# Tuning an antibody against ThiS

Our target was ThiS from Bacillales, a small sulfur carrier in thiamine biosynthesis. The site covered a largely hydrophobic stretch of strands, the neighboring loops and the glycine-rich C-terminal tail.

Target sequence: MQVLINGVTMTIPIDTNTVVQLLEHLKLNKELAIVEVNQVILQPEERDNTPIKEQDKIEIVQFVGGG

Starting antibody Fv: VH: QVQLVQSGAEVKKPGSSVKVSCKASGGTSKHYYVSWVRQAPGQGLEYLGYIVPKFDIARYNQKFKGRVTITADKSTSTAYMELSSLRSEDTAVYYCARVDTDVITGSVSDYWGQGTMVTVSS VL: DVVMTQSPLSLPVTLGQPASISCRSSQSLDDEKKPSYLYWFQQRPGQSPRRLIYHISIRDSGVPDRFSGSGSGTDFTLKISRVEAEDVGVYYCMQENIESGTFGQGTKLEIK

Computed backbone of the complex, before any changes:
Amino acid sequence: MQVLINGVTMTIPIDTNTVVQLLEHLKLNKELAIVEVNQVILQPEERDNTPIKEQDKIEIVQFVGGG
Amino acid sequence: QVQLVQSGAEVKKPGSSVKVSCKASGGTSKHYYVSWVRQAPGQGLEYLGYIVPKFDIARYNQKFKGRVTITADKSTSTAYMELSSLRSEDTAVYYCARVDTDVITGSVSDYWGQGTMVTVSS
Amino acid sequence: DVVMTQSPLSLPVTLGQPASISCRSSQSLDDEKKPSYLYWFQQRPGQSPRRLIYHISIRDSGVPDRFSGSGSGTDFTLKISRVEAEDVGVYYCMQENIESGTFGQGTKLEIK
């Protein structure tokens, strides 16, 4: 599945179905990141249930440490 | 490399406001945040708050809630910190600090402005 | 509010000897619901601060490997294996979460 993350096209595993799973794939702490999907900024509680689909535009800003 | 240049020193009277600018040059990232930190003469560092310009999200240290406003102009790559109702204890050097992250590579960068002295005196 | 407490506040060290700075948080930084990142900063005399270490133990680019960080939970340590003259300055720990950040009081490192 291909999505756009911070302006870069990225192939992610097909079983990455939610924003939380995407953050886990990127090795990011969900409590220390701000996420926008298709120009909608997600509240922290929305991320567990927000689906990811082909060609979604995702913008992520993480507070430092997240390597 | 990103360079942060802050506006010049200011002398203010109690009860007035100050607005410090922090202009970035040399960077291309849109995925960063800018923090503001102050240091009173001979004292330690104190956190004021941050802004994420891409999302226009700002958060503030509760100690300063209601007196501090942090804004950004993405078109000029400039962040601003405004402190109102100034008191003598607000005399300090005010720093901006920018953190760029690349969530794909895990790369992290830290940049600091030169500091802006704000003196509050009658 | 997370309070960060450093010790010692003053640290005179002989050149070439090790130094160790402790930082303790008032609550765990590993809390699942409100986790925080832990940083170490250096401020040389007359200069802006710079970050040395992020995420407890990861050195920033250009930071010498004589600096190392460790710890977890509420207890964190910055170590300098062999102090050099350029290491003189004030060292701060800091925690940061999505809502705010907090610095320790600072530790002034001096050559005796």
């Amino acid at each position: 599945m291909q999505v756009l993350i911070n302006g870069v096209t990225m192939t992610i595993p097909i079983d990455t179905n939610t924003v939380v799973q995407l953050l886990e794939h990127l090795k990011l702490n969900k409590e220390l990141a701000i996420v926008e999907v298709n120009q909608v900024i997600l509240q922290p509680e929305e991320r567990d249930n927000t689906p990811i689909k082909e060609q979604d535009k995702i913008e992520i800003v993480q507070f430092v440490g997240g390597g | 490399q990103v360079q942060l240049v802050q506006s010049g020193a200011e002398v203010k009277k109690p009860g007035s406001s100050v607005k410090v600018s922090c202009k970035a040059s040399g960077g291309t990232s849109k995925h960063y945040y800018v923090s503001w930190v102050r240091q009173a003469p001979g004292q330690g560092l104190e956190y004021l708050g941050y802004i994420v310009p891409k999302f226009d999200i700002a958060r503030y240290n509760q100690k300063f809630k209601g007196r501090v406003t942090i804004t950004a102009d993405k078109s000029t790559s400039t962040a601003y910190m405004e402190l109102s109702s100034l008191r003598s204890e607000d005399t300090a050097v005010y720093y901006c600090a920018r953190v760029d992250t690349d969530v794909i590579t895990g790369s992290v960068s830290d940049y600091w402005g030169q500091g802006t002295m704000v003196t509050v005196s009658s | 509010d997370v309070v960060m407490t450093q010790s010692p506040l003053s640290l005179p060290v002989t050149l070439g000897q090790p130094a160790s700075i402790s930082c303790r948080s008032s609550q765990s930084l590993d809390d699942e619901k409100k986790p925080s990142y832990l940083y170490w900063f250096q401020q040389r005399p007359g200069q802006s601060p710079r970050r040395l270490i992020y995420h407890i133990s990861i050195r920033d680019s250009g930071v010498p490997d004589r600096f190392s960080g460790s710890g977890s939970g509420t207890d964190f340590t910055l170590k300098i294996s062999r102090v050099e003259a350029e290491d003189v300055g004030v060292y701060y720990c800091m925690q940061e979460n999505i809502e705010s950040g907090t610095f320790g009081q600072g530790t002034k490192l001096e050559i005796k």

H: and L: mark the antibody's heavy and light chains, each numbered sequentially; target residues have no prefix. All structures and outcomes here were computed rather than measured, and real binding may differ.

## H:Lys54→Ile/H:Val99→Thr

At the outset, H:Lys54 in CDR-H2 rested against Glu59, and H:Val99 in CDR-H3 against Val64. Following these mutations, the complex was predicted to be more stable, and this variant became the working design. Both new side chains only grazed the target, but L:His55 gained a hydrogen bond to the Val64 backbone, so the benefit may have been indirect.

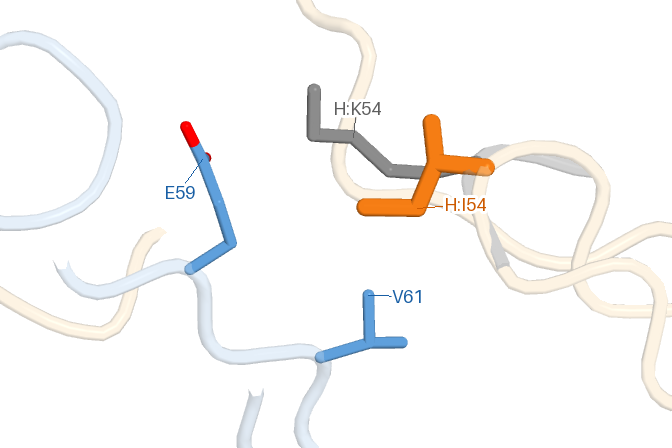
H:Lys54→Ile beside Glu59 and Val61, with the old side chain gray, the new one orange and target residues blue. Throughout, dashed lines are the polar contacts of just the one model drawn; the text counts only contacts that most of the models share.

## L:Tyr37→Leu/L:His55→Lys/L:Glu96→Gln

Across the three light-chain CDRs, L:Tyr37 touched Leu32, Gly65 and Gly66, L:His55 held Val64, and L:Glu96 skimmed the tail. Applied to the working design, the mutations favored modelled binding and were kept. L:Gln96 met Phe63 and hydrogen-bonded to the Gly66 backbone, while the other two positions shed contacts. An amide can donate hydrogen bonds, unlike a carboxylate, and plausibly suited the exposed backbone better.

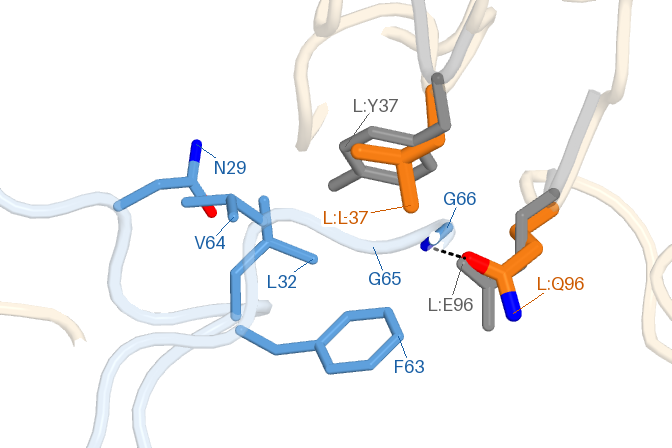
L:Tyr37→Leu/L:Glu96→Gln with Asn29, Leu32 and Phe63 through Gly66.

## H:Ser35→Ile/L:Lys33→Gln/L:Leu37→Phe

H:Ser35 in CDR-H1 touched Gly67; in CDR-L1, L:Lys33 engaged Asn29 and Glu31, and L:Leu37 met Leu32. Carrying these mutations, the antibody was expected to bind more weakly than the working design. L:Phe37 reached further along the tail, but the Gly67 contact and Asn29 hydrogen bond disappeared. Isoleucine perhaps crowded the tail's tip.

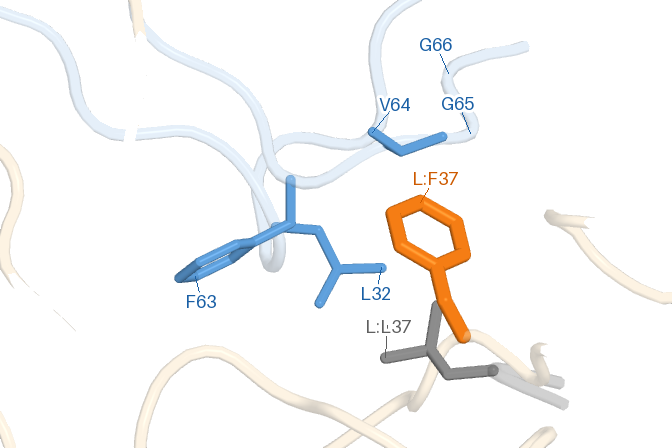
L:Leu37→Phe with Leu32 and Phe63 through Gly66.

## H:Phe55→Ile/H:Val103→Ile

H:Phe55 in CDR-H2 spanned Ile34, Glu36, Ile41, Glu59 and Val61, while H:Val103 in CDR-H3 touched Leu28 and Ile60. In terms of predicted binding, this pair was a large step backward. H:Ile103 kept the same partners, but H:Ile55 retained only Ile34 and Glu36, suggesting that this patch needed a broad ring.

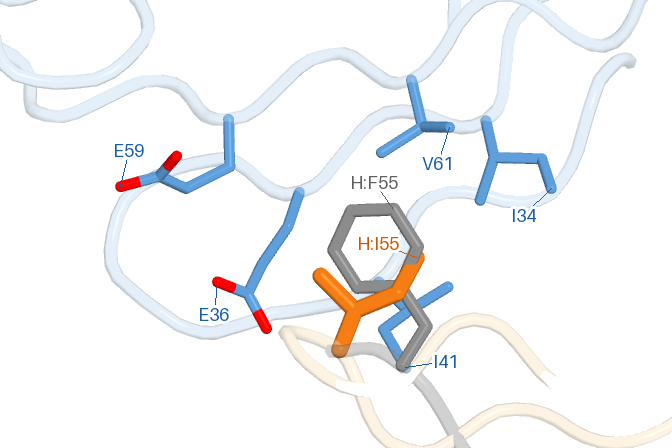
H:Phe55→Ile with Ile34, Glu36, Ile41, Glu59 and Val61.

## H:Phe55→Tyr/L:Pro35→Gln/L:Tyr39→Phe

H:Phe55 covered that same patch; in CDR-L1, L:Pro35 touched Asn29 and Leu32, and L:Tyr39 hydrogen-bonded to the Val64 backbone. The computed verdict against the working design: strongly unfavorable. H:Tyr55 and L:Gln35 formed hydrogen bonds to the Glu59 backbone and Asn29, respectively, but L:Phe39 could form none. Burying one hydroxyl, removing another or losing proline's rigidity could each have been costly.

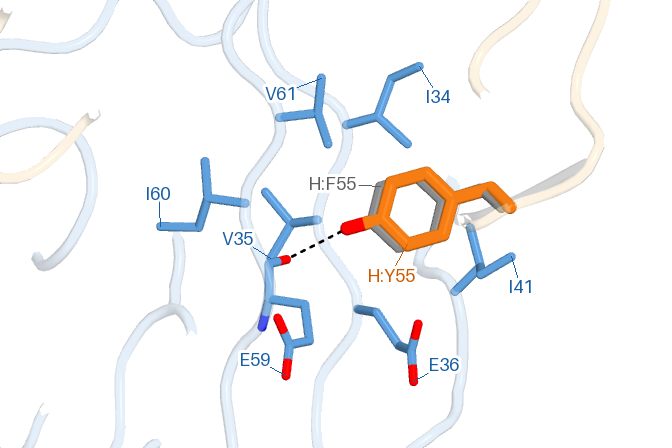
H:Phe55→Tyr among Ile34, Glu36, Ile41, Glu59 and Val61.

## H:Tyr32→Arg/H:Thr101→Glu

H:Tyr32 in CDR-H1 brushed Val61, and H:Thr101 in CDR-H3 hydrogen-bonded to the Gln62 backbone. Following the mutations, the modelled complex was less stable. H:Arg32 found no lasting partner; H:Glu101 still bonded to Gln62, though no longer to its backbone. A small, neutral hydroxyl probably fitted there better than a charge.

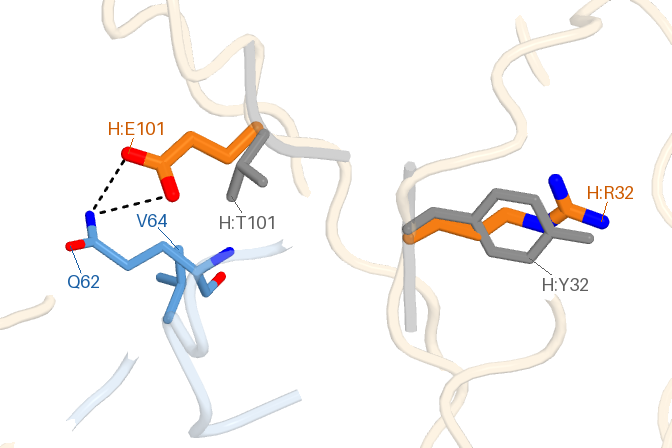
H:Tyr32→Arg/H:Thr101→Glu with Gln62 and Val64.

## H:Tyr33→Val/H:Phe55→Asn

H:Tyr33 in CDR-H1 lay against Phe63 and hydrogen-bonded to the Val64 and Gly65 backbone, while H:Phe55 covered its patch. Applied to the working design, removing both rings disfavored predicted binding. H:Val33 kept only Phe63, and H:Asn55 only Ile34 and Ile41, likely poor company for a polar amide.

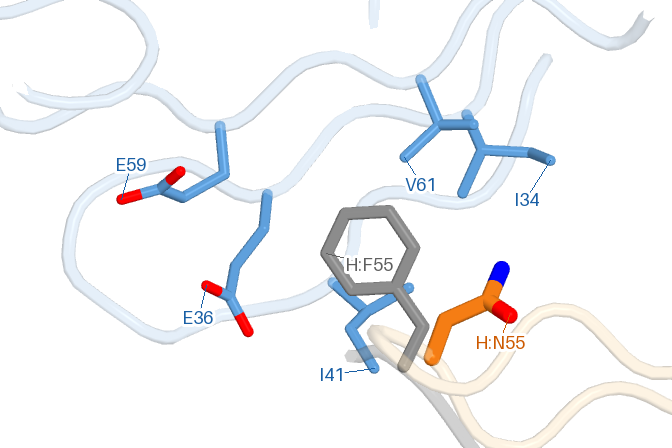
H:Phe55→Asn with Ile34, Glu36, Ile41, Glu59 and Val61.

## H:Tyr33→Val/L:Gln96→Trp

Both H:Tyr33 and L:Gln96 touched Phe63 and hydrogen-bonded to the tail. Carrying valine and tryptophan instead, the antibody was expected to bind about as well as the working design. Both replacements kept Phe63 and lost their hydrogen bonds. Unless tryptophan compensated, this pointed to H:Asn55 as the previous variant's main liability.

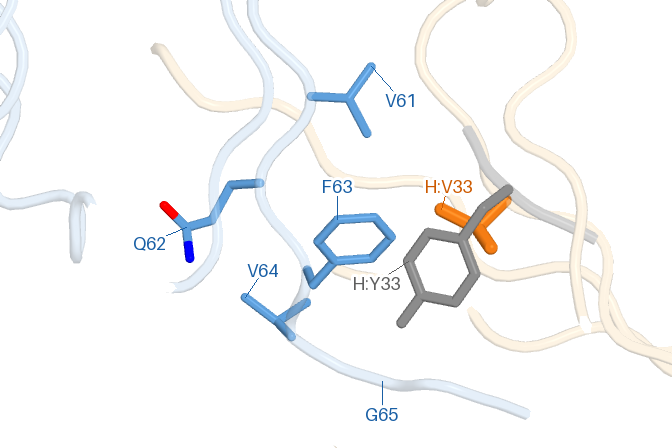
H:Tyr33→Val beside Val61 through Gly65.

## L:Lys34→Gly/L:Pro35→Phe

In the unchanged working design, CDR-L1 placed L:Lys34 against Glu31 and Leu32, and L:Pro35 against Asn29 and Leu32. In terms of computed binding, replacing them was neither a gain nor a loss, and was not kept. Glycine lost steady contact and phenylalanine touched only Asn29, suggesting a tolerant edge of the interface.

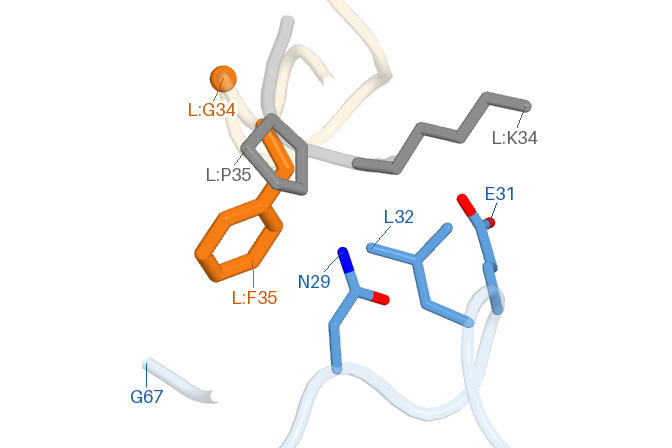
L:Lys34→Gly/L:Pro35→Phe with Asn29, Glu31, Leu32 and Gly67.

## H:Val52→Leu/L:Leu37→Ile

H:Val52 in CDR-H2 sat on Val61, and L:Leu37 on Leu32. The predicted effect of these mutations: strongly unfavorable. The pose shifted, with H:Leu52 on Phe63 and L:Ile37 on Asn29, and H:Tyr33 and H:Thr101 lost their bonds to the target's backbone. The longer leucine may have nudged the target out of place.

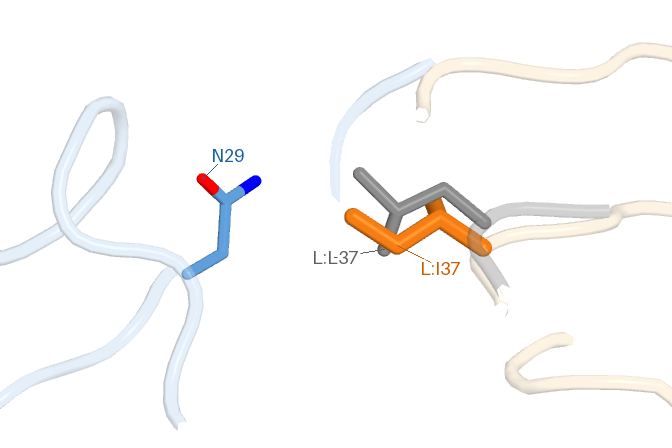
L:Leu37→Ile near Asn29, with the old binder overlaid on the new pose.

## H:Phe55→Asn/H:Ile104→Trp

H:Phe55 lay across its patch, while H:Ile104 in CDR-H3 touched Val8 and Met10. Following the mutations, the complex was predicted to be far less stable. H:Trp104 additionally reached Ile5 and Leu26, but H:Asn55 again kept only Ile34 and Ile41. That extra reach apparently could not replace the phenyl ring, and may have brought strain of its own.

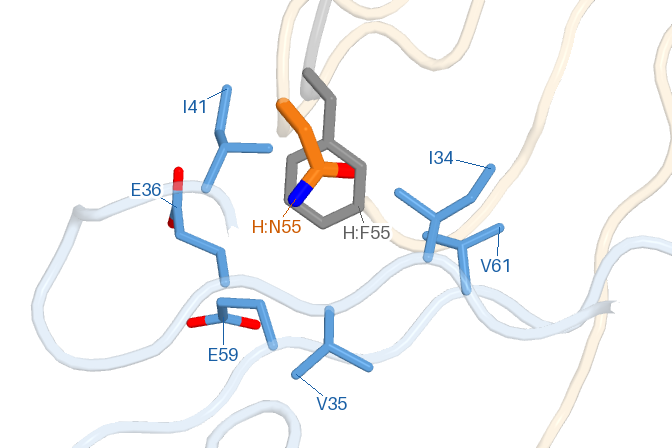
H:Phe55→Asn among Ile34, Glu36, Ile41, Glu59 and Val61.

## H:His31→Gln/L:Leu37→Trp/L:Tyr39→Gln

H:His31 in CDR-H1 hydrogen-bonded to Asn6 and Glu59, L:Leu37 touched Leu32, and L:Tyr39 held the tail. Applied to the working design, this trio disfavored modelled binding. L:Trp37 spread along the tail, but H:Gln31 lost the Asn6 bond and L:Gln39 scarcely reached Gly65. Bulk seemingly did not make up for well-placed polar groups.

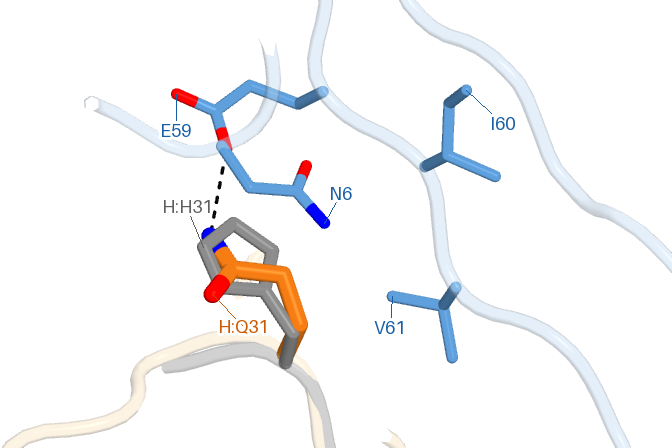
H:His31→Gln with Asn6 and Glu59 through Val61.

## H:His31→Tyr/H:Val108→Trp

H:His31 bridged Asn6 and Glu59, and H:Val108 in CDR-H3 touched Val64. Carrying the larger residues, the antibody was expected to be a weaker binder than the working design. Both kept those partners, but H:Thr101 lost hold of Gln62, perhaps because the added bulk displaced CDR-H3.

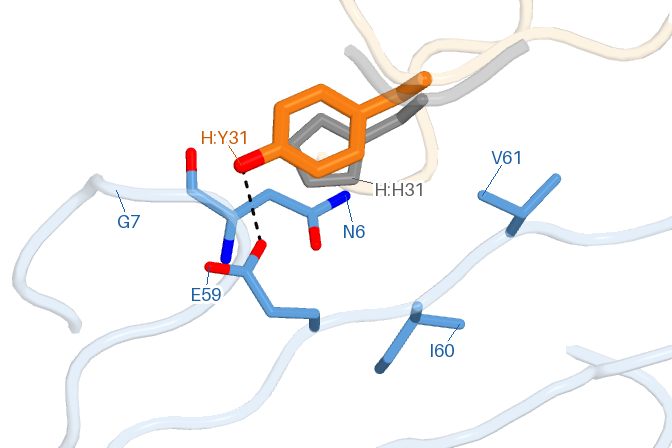
H:His31→Tyr with Asn6, Gly7 and Glu59 through Val61.

## H:Val52→Met/H:Val108→Tyr/L:Lys34→Thr

H:Val52 touched Val61, H:Val108 touched Val64, and L:Lys34 met Glu31 and Leu32. In terms of predicted binding, this variant was a step backward. H:Met52 added Ile34 and Phe63, H:Tyr108 stayed on Val64, and L:Thr34 disengaged. H:Tyr33 lost its bonds to the tail, again consistent with crowding where valines had fitted.

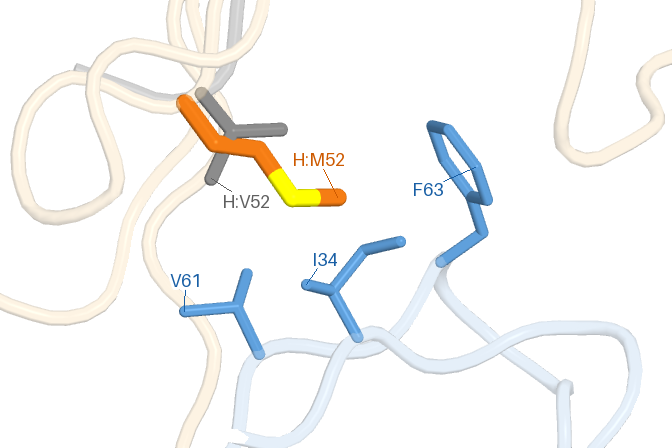
H:Val52→Met with Ile34, Val61 and Phe63.

## L:Leu37→Ile/L:Lys55→His

L:Leu37 rested on Leu32, which L:Lys55 in CDR-L2 only grazed. The computed verdict against the working design: favorable, so both mutations were kept. L:Ile37 met Gly65, and the restored L:His55 lay against Val64 and hydrogen-bonded to its backbone, plausibly securing the tail better than a flexible lysine. Isoleucine's presence here also suggested that H:Leu52 had driven the earlier pose shift.

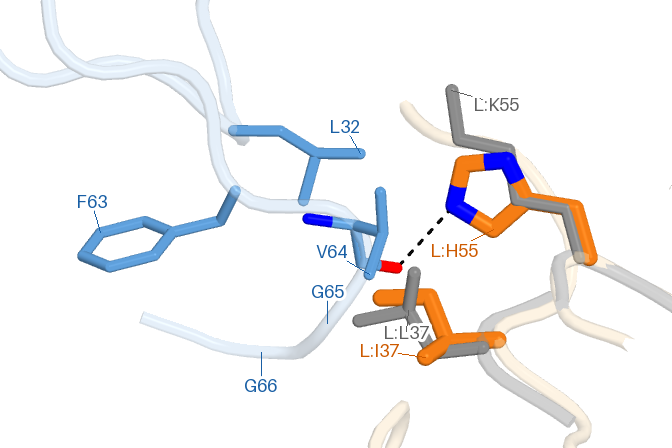
L:Leu37→Ile/L:Lys55→His with Leu32 and Phe63 through Gly66.

## H:Lys54→Ile/H:Val99→Thr/L:Tyr37→Ile/L:Glu96→Gln

That last variant, with these four net mutations, was the best overall and was predicted to bind far better than the start.

Final sequence: VH: QVQLVQSGAEVKKPGSSVKVSCKASGGTSKHYYVSWVRQAPGQGLEYLGYIVPIFDIARYNQKFKGRVTITADKSTSTAYMELSSLRSEDTAVYYCARTDTDVITGSVSDYWGQGTMVTVSS VL: DVVMTQSPLSLPVTLGQPASISCRSSQSLDDEKKPSILYWFQQRPGQSPRRLIYHISIRDSGVPDRFSGSGSGTDFTLKISRVEAEDVGVYYCMQQNIESGTFGQGTKLEIK

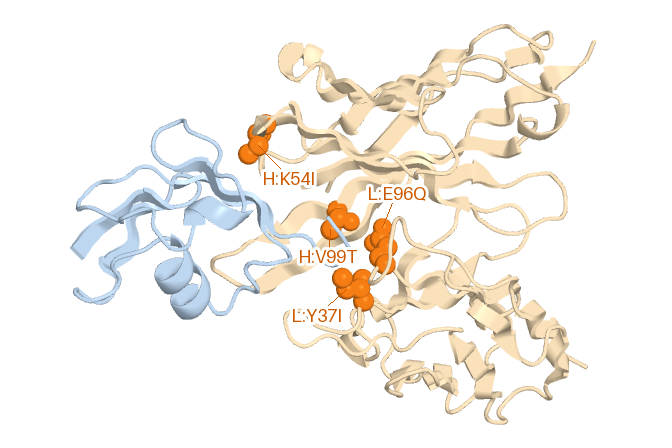
The final complex, with ThiS pale blue, the antibody pale orange and side chains that differ from the start as orange spheres.

So what did ThiS want from a binder? Mutations always came in groups, so the lessons for single positions remained inferences. Most consistently, the predictions favored H:Phe55 over the patch around Ile34, Ile41 and Val61: every variant that replaced it fared worse, even with tyrosine. They also favored compact hydrophobic residues at H:Val52 and H:Val108, with H:His31 bridging Asn6 and Glu59 and H:Thr101 bonding to the Gln62 backbone.

Along the tail, they favored neutral hydrogen-bonding side chains at L:Tyr39, L:His55 and L:Gln96, beside an aliphatic L:Ile37, although not every bond there appeared essential. They argued against a charge at H:Thr101, larger residues at the two valines and aromatic rings in place of L:Ile37, even when those rings touched more of the target.